# Side-chain substitutions in a minibinder against a Vibrionaceae 4,5-dioxygenase

Target, a 4,5-dioxygenase from Vibrionaceae (possibly a single domain): MQLNENRQYPQNLHHHYHAHVYFDSSSAAFAQQLRESIHHQLGVEIGRFHRKKVGPHTMWSYQILFQKNNFDTVVNWLELQRKHLSILIHGVTGDDYLDHTDNAYWLGESVELDLSAFTASPKMT

Starting minibinder, 71 residues: SEEEMVEDMLDMLDFMEQMMPPPAESEEEEAERNPKGPFAKMSPEERNRLRAQIKEMRRQLLELLEQLRAQ

Predicted complex (target, then binder):
Amino acid sequence: MQLNENRQYPQNLHHHYHAHVYFDSSSAAFAQQLRESIHHQLGVEIGRFHRKKVGPHTMWSYQILFQKNNFDTVVNWLELQRKHLSILIHGVTGDDYLDHTDNAYWLGESVELDLSAFTASPKMT
Amino acid sequence: SEEEMVEDMLDMLDFMEQMMPPPAESEEEEAERNPKGPFAKMSPEERNRLRAQIKEMRRQLLELLEQLRAQ
């Protein structure tokens, strides 16, 4: 795995993880091929292939669910196979905002997230 | 279209499920959690029931989607 020397190495600090593979219309064919490879080679739970923005995700995406015991295997595999796609990796702790900020790591270029999807934004009174 | 409406419903279920952590595998893990957001006040048992309801609704919608695509 080749990493940019300025990248922070993802740390295995949590019990459960999601990864989100981001793509768009021009990369959708590869993203779908990658999804099949993830299914067949990693055997992890994979969500539906979204050709639209869902929740905080501002690009098209699908998610991958994995755990502490296969973190290194999954993360290393994804880095080696993702090519130009960006992948968010985050812990799943019950605090979605924190999970997508402090508990988040990026493979490739980061994607701006719509974090308002996680917070009820009551007006301050 | 009907197909697009079913896909939108599936996407909503996917997002709801993303906001729920999986069942804790130990009391230690559960104690470390500090849940926030719309499901924060649910007990683990309530979250498990909702998770099961979402999975069943997804199964039904996927069957409907398959039928619509076969037309």

The site on the target comprised a basic patch (R48, H50, K52), a nonpolar surface (V54, G55, P56, A117, F118), strand residues around Q63, and an edge formed by H15, H16 and V92 to D96. The starting binder laid its first helix across the first three regions and reached the edge mainly through its second helix and the flanking loops.

All structures and outcomes here were computed, and none was measured in an assay. Each design was made from, and compared with, the best one up to that point, called the template. Below, residues belong to the binder unless assigned to the target.

## The first helix and its neighbours

The first design carried D11L/M12E/P35E. D11 had formed salt bridges with target R48 and K52, a hydrogen bond to target H50 and a contact with target V54. M12 had no steady partner, and loop residue P35 lay against target G94. The design was predicted to bind more tightly and became the template.

L11 rested against target H50, K52 and V54, E12 grazed target K123, and E35 stayed against target G94. Elsewhere, Q18 lost its hydrogen bond to target Q63, and R58 came near the like-charged target R48. Leucine may have gained more by covering nonpolar surface than aspartate had from charge pairs that compete with water, although its effect was not isolated.

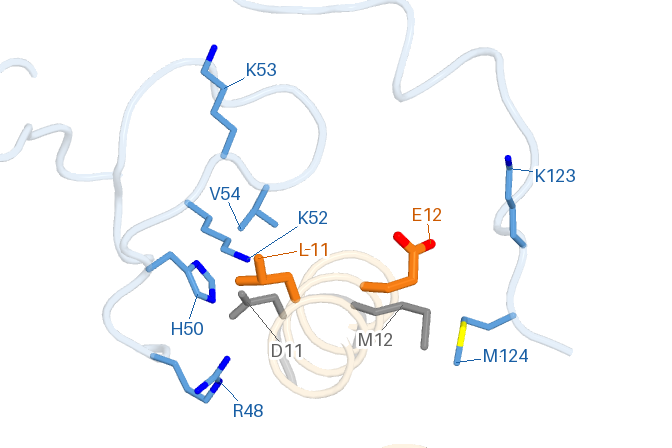
D11L/M12E, with old side chains in gray, new ones in orange, and target residues including R48, H50, K52, V54 and K123 in blue. Each close-up shows one of several predicted models, with close polar atoms joined by dashes; some don't hold up in repeat predictions, and the text doesn't count them.

F15Y/R58L altered F15, which covered target V54, G55, P56, A117 and F118, and R58, which lay in the third helix beside target R48. This design ranked far worse and was discarded. Y15 kept target V54 to P56 but lost target A117 and F118, while L58 met target R48 and N34 gained a hydrogen bond to target D95. Since removing a like charge would be expected to help, the added hydroxyl on a nonpolar surface was the likelier cause.

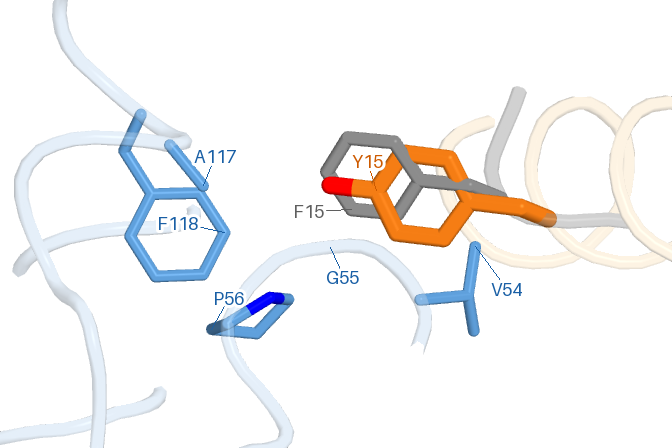
F15Y beside target V54, G55, P56, A117 and F118.

In L13I/D14S/K36I, only the latter two positions had steady contacts. D14 formed a salt bridge with target R48 and a hydrogen bond to target H50, and loop residue K36 made a backbone hydrogen bond with target G94 while lying against target D95. Binding was predicted to be far weaker, and the binder could not be placed reliably. Serine could not have kept the salt bridge, and a branched isoleucine may have disturbed the loop backbone.

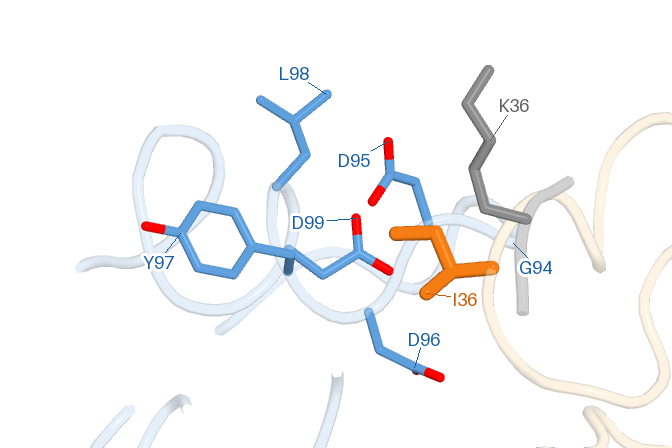
K36I, overlaid on the template's pose, with target G94 to D99.

L10I/Q18H changed two first-helix residues: L10, which brushed target R48, and Q18, which lay against target Q63. The pair ranked far worse. No dependable pose emerged, so contacts could not explain the loss, though a rigid ring may have fitted less well than glutamine among the target's histidines.

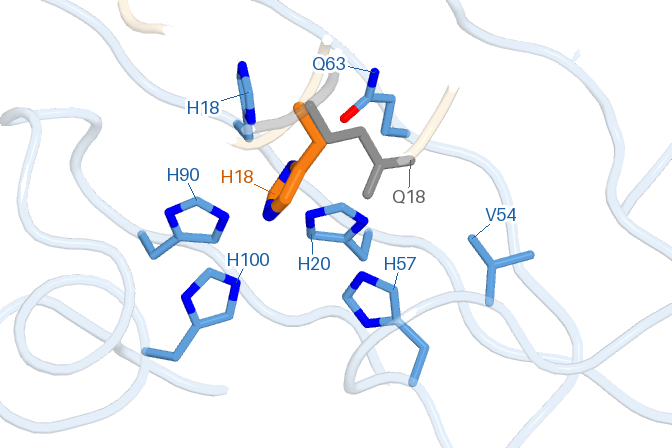
Q18H near target H18, H20, H57 and Q63.

Q18K/M19Y/P21T spanned the end of that helix and the next loop. Q18 had touched target Q63, M19 had touched target D96, and P21 had lightly met target V92 and G94. The design was predicted to bind far more weakly, and its position on the target was uncertain. The new charge, the bulkier ring or the polar loop residue could each have been responsible.

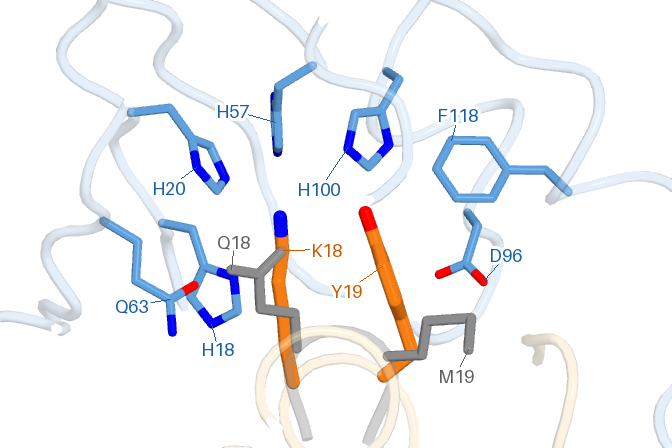
Q18K/M19Y with target residues including H57, Q63, D96 and F118.

## The loops facing target H16 and V92 to G94

R33Y/E35I lay in the loop after the second helix, where R33 made only glancing contact with target H16 and T93, and E35 rested on target G94. It ranked better, and both substitutions entered the template. Y33 lay against target H16 and T93 and hydrogen-bonded to the histidine. I35 only skimmed target T93 and G94, and E25 lost its contact with target H16. The contacts pointed to tyrosine, which offers both a flat packing surface and a polar tip, but the two substitutions were not separated.

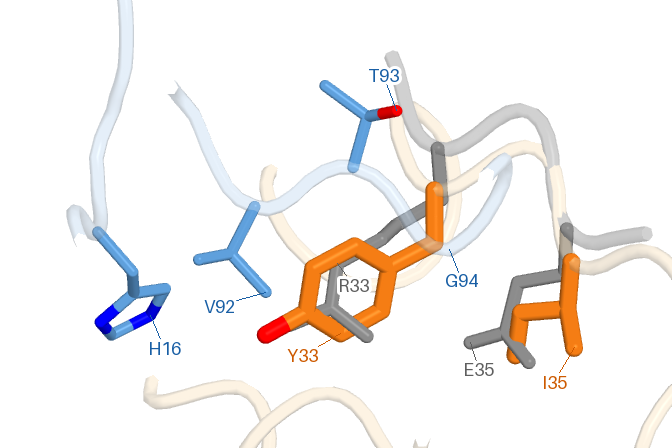
R33Y/E35I against target H16, V92, T93 and G94.

P21V/R58Q replaced the proline, then lying on target G94, and the arginine near target R48. Tighter binding was predicted, making this the new template. V21 settled against target V92, and Q58 made slight contact with target R48, whose packing partner switched from L10 to L62 of the third helix. Both the nonpolar pairing of two valines and the relief of charge repulsion plausibly contributed.

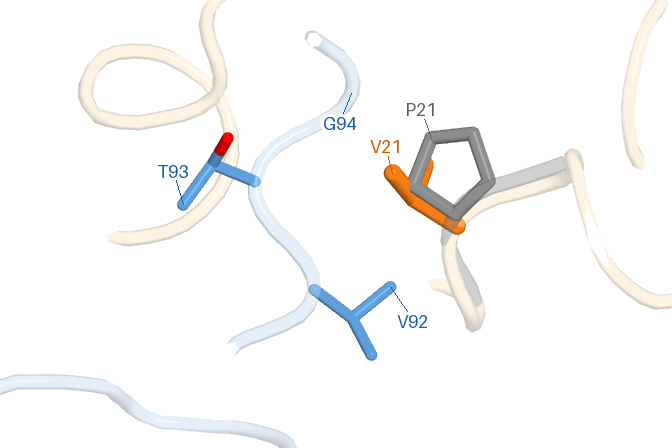
P21V next to target V92, T93 and G94.

F15M/V21T addressed two nonpolar contacts, those of F15 with target V54 to P56 and F118, and of V21 with target V92. The result ranked far worse than the template and gave no trustworthy pose. Methionine lacks the flat face of phenylalanine, and threonine puts a hydroxyl in place of a valine methyl group, so either contact may have suffered.

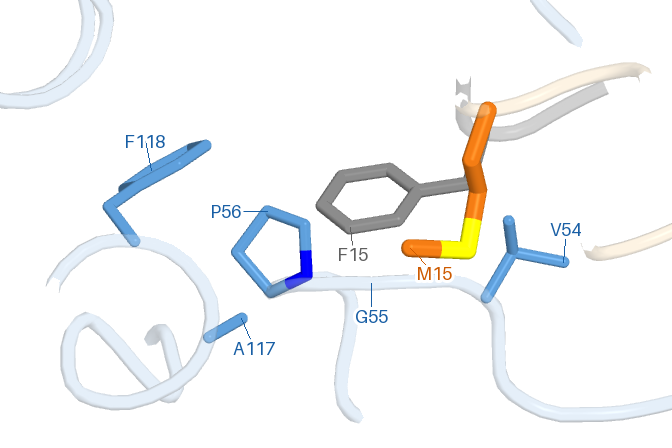
F15M, placed on the template's pose, with target V54, G55, P56, A117 and F118.

V21Q/Y33N/P38A was confined to the loops. V21 had contacted target V92, Y33 had engaged target H16 and T93, and P38 had just reached target S121. Predicted binding was far weaker, with no well-defined complex. Polar amides at 21 and 33 probably gave up packing surface, and losing the proline may have loosened the loop.

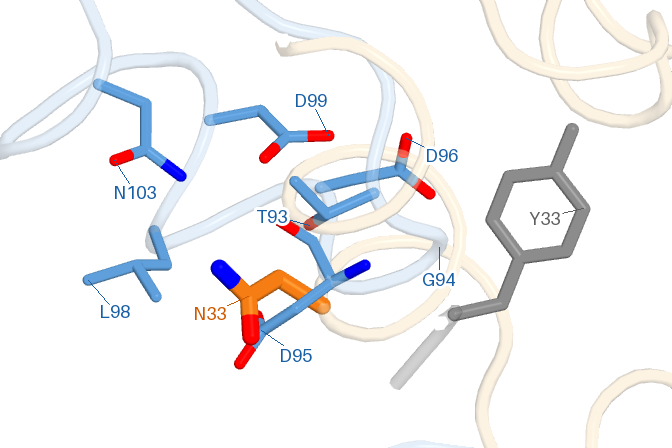
Y33N, superimposed on the template's pose, with target residues including T93 to D96.

## The helix face over target R48, H50 and Q63

L11K/F15Y/Q18E ran along successive helical turns, where L11 covered target H50, K52 and V54, F15 covered the nonpolar surface, and Q18 met target Q63. It ranked far worse, and the binder's placement was unresolved. Lysine would have brought a positive charge close to target R48 and K52, but that likely cost could not be separated from those of the other substitutions.

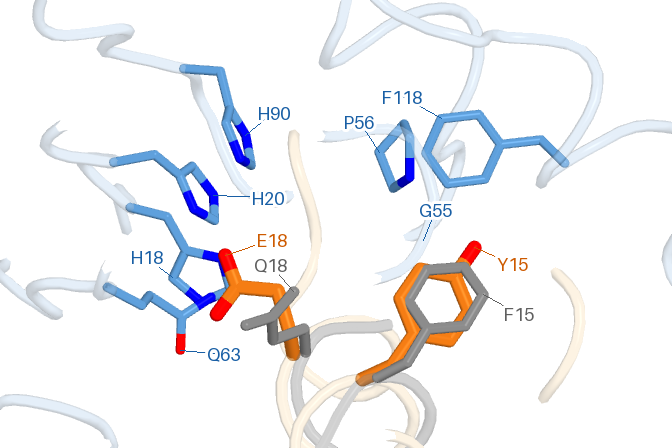
F15Y/Q18E, laid over the template's pose, with target residues including H18, H20, P56, Q63 and F118.

D14T/F15Y/Y33D involved the links from D14 to target R48 and H50, from F15 to the nonpolar surface, and from Y33 to target H16 and T93. This combination was predicted to bind far more weakly and yielded no reliable structure. Losing both the charge at 14 and the ring at 33 may have weakened separate parts of the interface, on top of any cost from Y15.

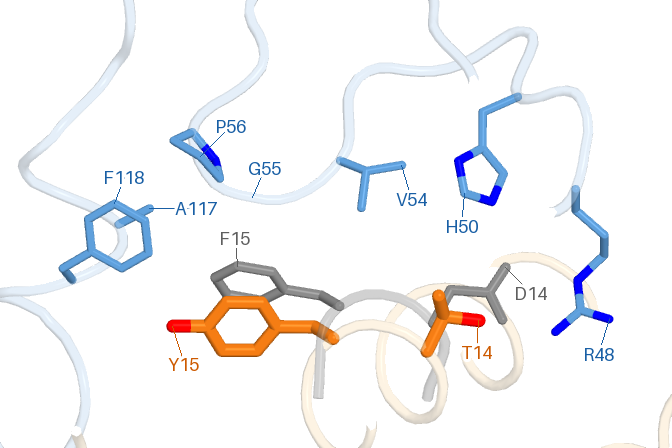
D14T/F15Y, overlaid on the template's pose, with target residues including R48, H50, P56 and F118.

L11D/V21P restored two starting residues, replacing the leucine on target H50, K52 and V54 and the valine on target V92. The design ranked far worse. D11 recovered its salt bridges with target R48 and K52 and its hydrogen bond to target H50, and Q18 again bonded to target Q63. P21 returned to target G94, and L10 replaced L62 against target R48. The restored polar bonds apparently did not repay the lost nonpolar packing, although the share due to each position was unknown.

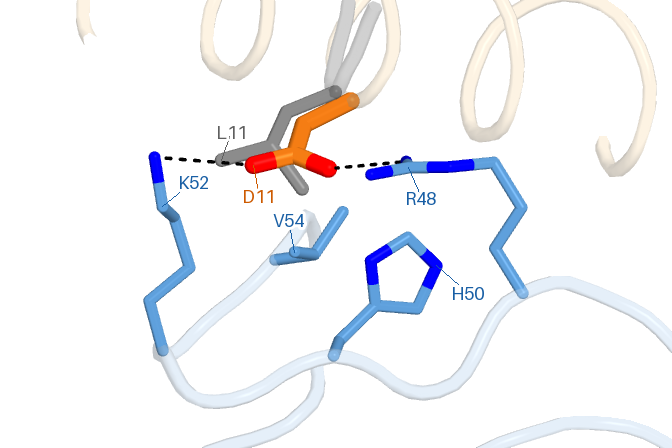
L11D among target R48, H50, K52 and V54.

D14Y/K36L exchanged the aspartate paired with target R48 and H50 and the lysine running along target G94 and D95. Far weaker binding was predicted, without a credible pose. As with the earlier substitutions at these positions, the design may have missed an acid beside the basic patch, a base beside target D95, or both.

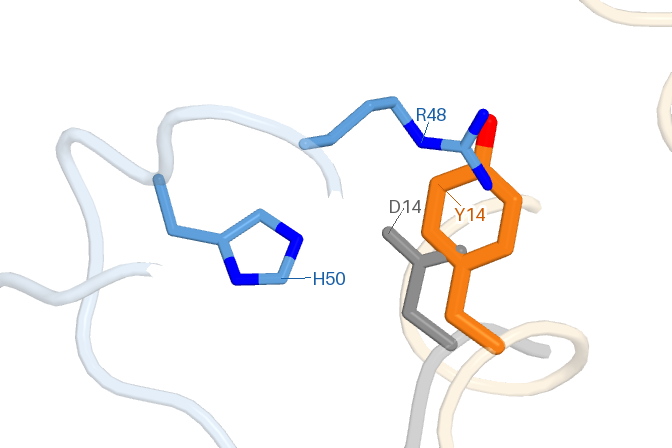
D14Y, set on the template's pose, with target R48 and H50.

Q18R/Q58R put arginines in place of two glutamines, one lying on target Q63 and the other just touching target R48. It ranked far worse, and no binding mode could be assigned with confidence. R58 presumably renewed the repulsion with target R48. Earlier templates had held a defined pose with R58, however, which cast more suspicion on the long, charged side chain at 18.

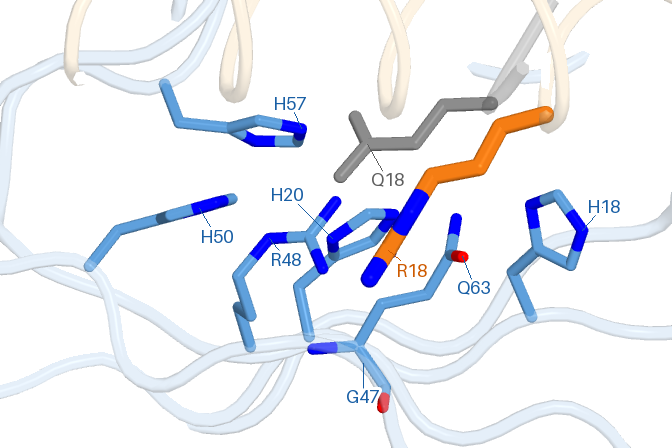
Q18R, placed on the template's pose, with target residues including H20, R48, H50 and Q63.

## The second helix and the following loop

E29D/E32S shortened two side chains of the second helix. E29 had lain against target H15 and H16 and hydrogen-bonded to the latter, while E32 had hydrogen-bonded to target H15. The design ranked about the same, and the template was retained. D29 preserved the bond and packing with target H16, whereas S32 scarcely reached target H15. The contacts with target H15 therefore seemed to contribute little.

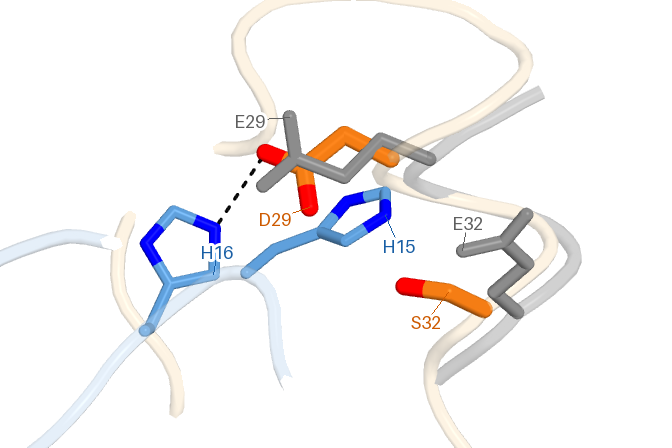
E29D/E32S beside target H15 and H16.

E32Y/Y33N replaced the glutamate bonded to target H15 and the tyrosine on target H16 and T93. It was predicted to bind more weakly. Y32 hydrogen-bonded to target H14 and the backbone of target L13, and lay against target H14, H15 and T93. N33 merely grazed target V92 and T93, and V21 lost its packing with target V92. A tyrosine at 32, despite its new contacts, apparently could not stand in for the one at 33.

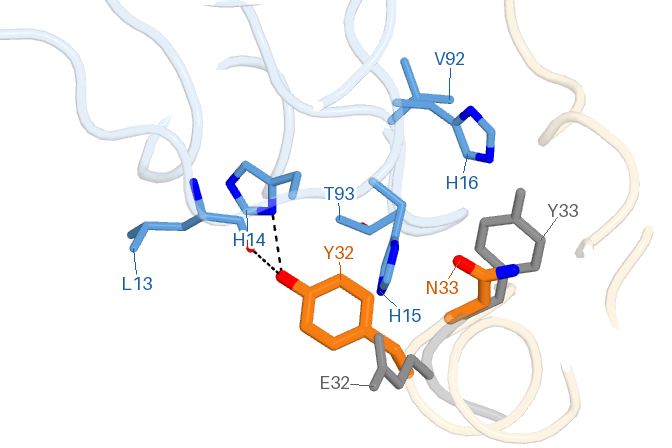
E32Y/Y33N with target L13 to H16, V92 and T93.

K36N/G37D changed K36, which paired with the backbone of target G94 and lay on target D95, and G37, which had no steady contact. The design ranked far worse and lacked a reliable pose. Replacing glycine may have restricted the loop's shape, and the shift toward negative charge was probably unfavorable near target D95 and D96.

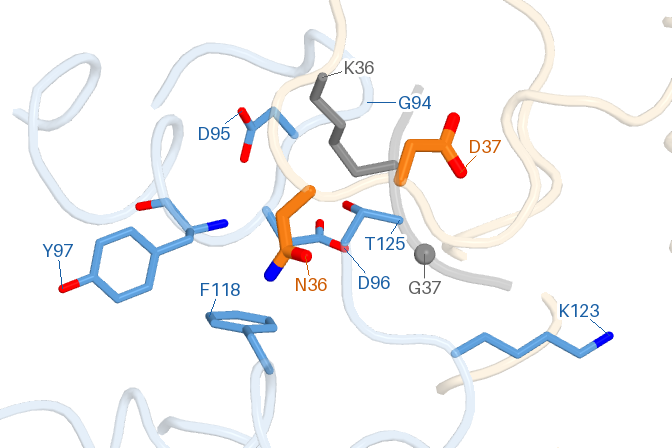
K36N/G37D, superimposed on the template's pose, with target residues including G94, D95 and D96.

F15Y/P38L combined a substitution at F15, on target V54 to P56 and F118, with one at P38, which brushed target S121. Binding was predicted to be far weaker. L38 lightly touched target D96, and Y15 again kept target V54 to P56 while losing target F118. F15Y was never made alone, but every design containing it ranked far worse, suggesting that the hydroxyl kept the ring from spanning this surface.

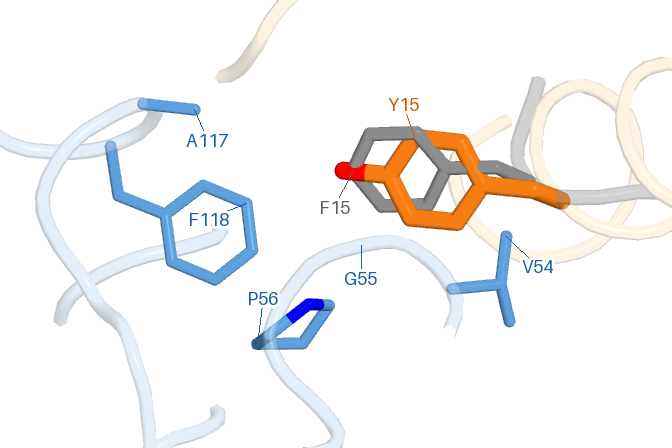
F15Y with target V54 to P56, A117 and F118.

## The interface as a whole

The best design carried D11L/M12E/P21V/R33Y/P35I/R58Q. It ranked far better than the starting binder, and its interface was predicted with confidence.

Its sequence was: SEEEMVEDMLLELDFMEQMMVPPAESEEEEAEYNIKGPFAKMSPEERNRLRAQIKEMQRQLLELLEQLRAQ

Besides the contacts described above, its model showed salt bridges from D8 to target K52 and from K55 to target E45, and backbone hydrogen bonds from N34 to target T93 and D95. None of these three binder positions was varied.

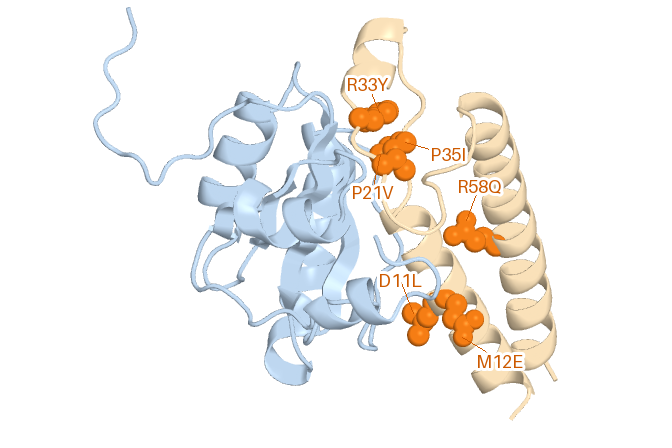
The whole final complex, with the target in pale blue, the binder in pale orange, and side chains that differ from the start as orange spheres.

Because every design combined substitutions, the preferences at single positions remained inferences. On the first helix, the predictions favored leucine at 11 over target H50, K52 and V54, aspartate at 14 against target R48 and H50, phenylalanine at 15 reaching target F118, and neutral glutamine at 18 beside target Q63. In the loops they favored valine at 21 on target V92, tyrosine at 33 on target H16 and T93, and an intact K36 and G37 near target G94 and D95. Positions 29 and 32 tolerated shorter side chains in a design that kept the bond to target H16.

The predictions disfavored positive charge at 11, 18 or 58, loss of the acid at 14, tyrosine or methionine at 15, polar residues at 21, and small polar replacements for the ring at 33. Overall, they favored close nonpolar packing around a few well-placed polar contacts over simply adding salt bridges and hydrogen bonds.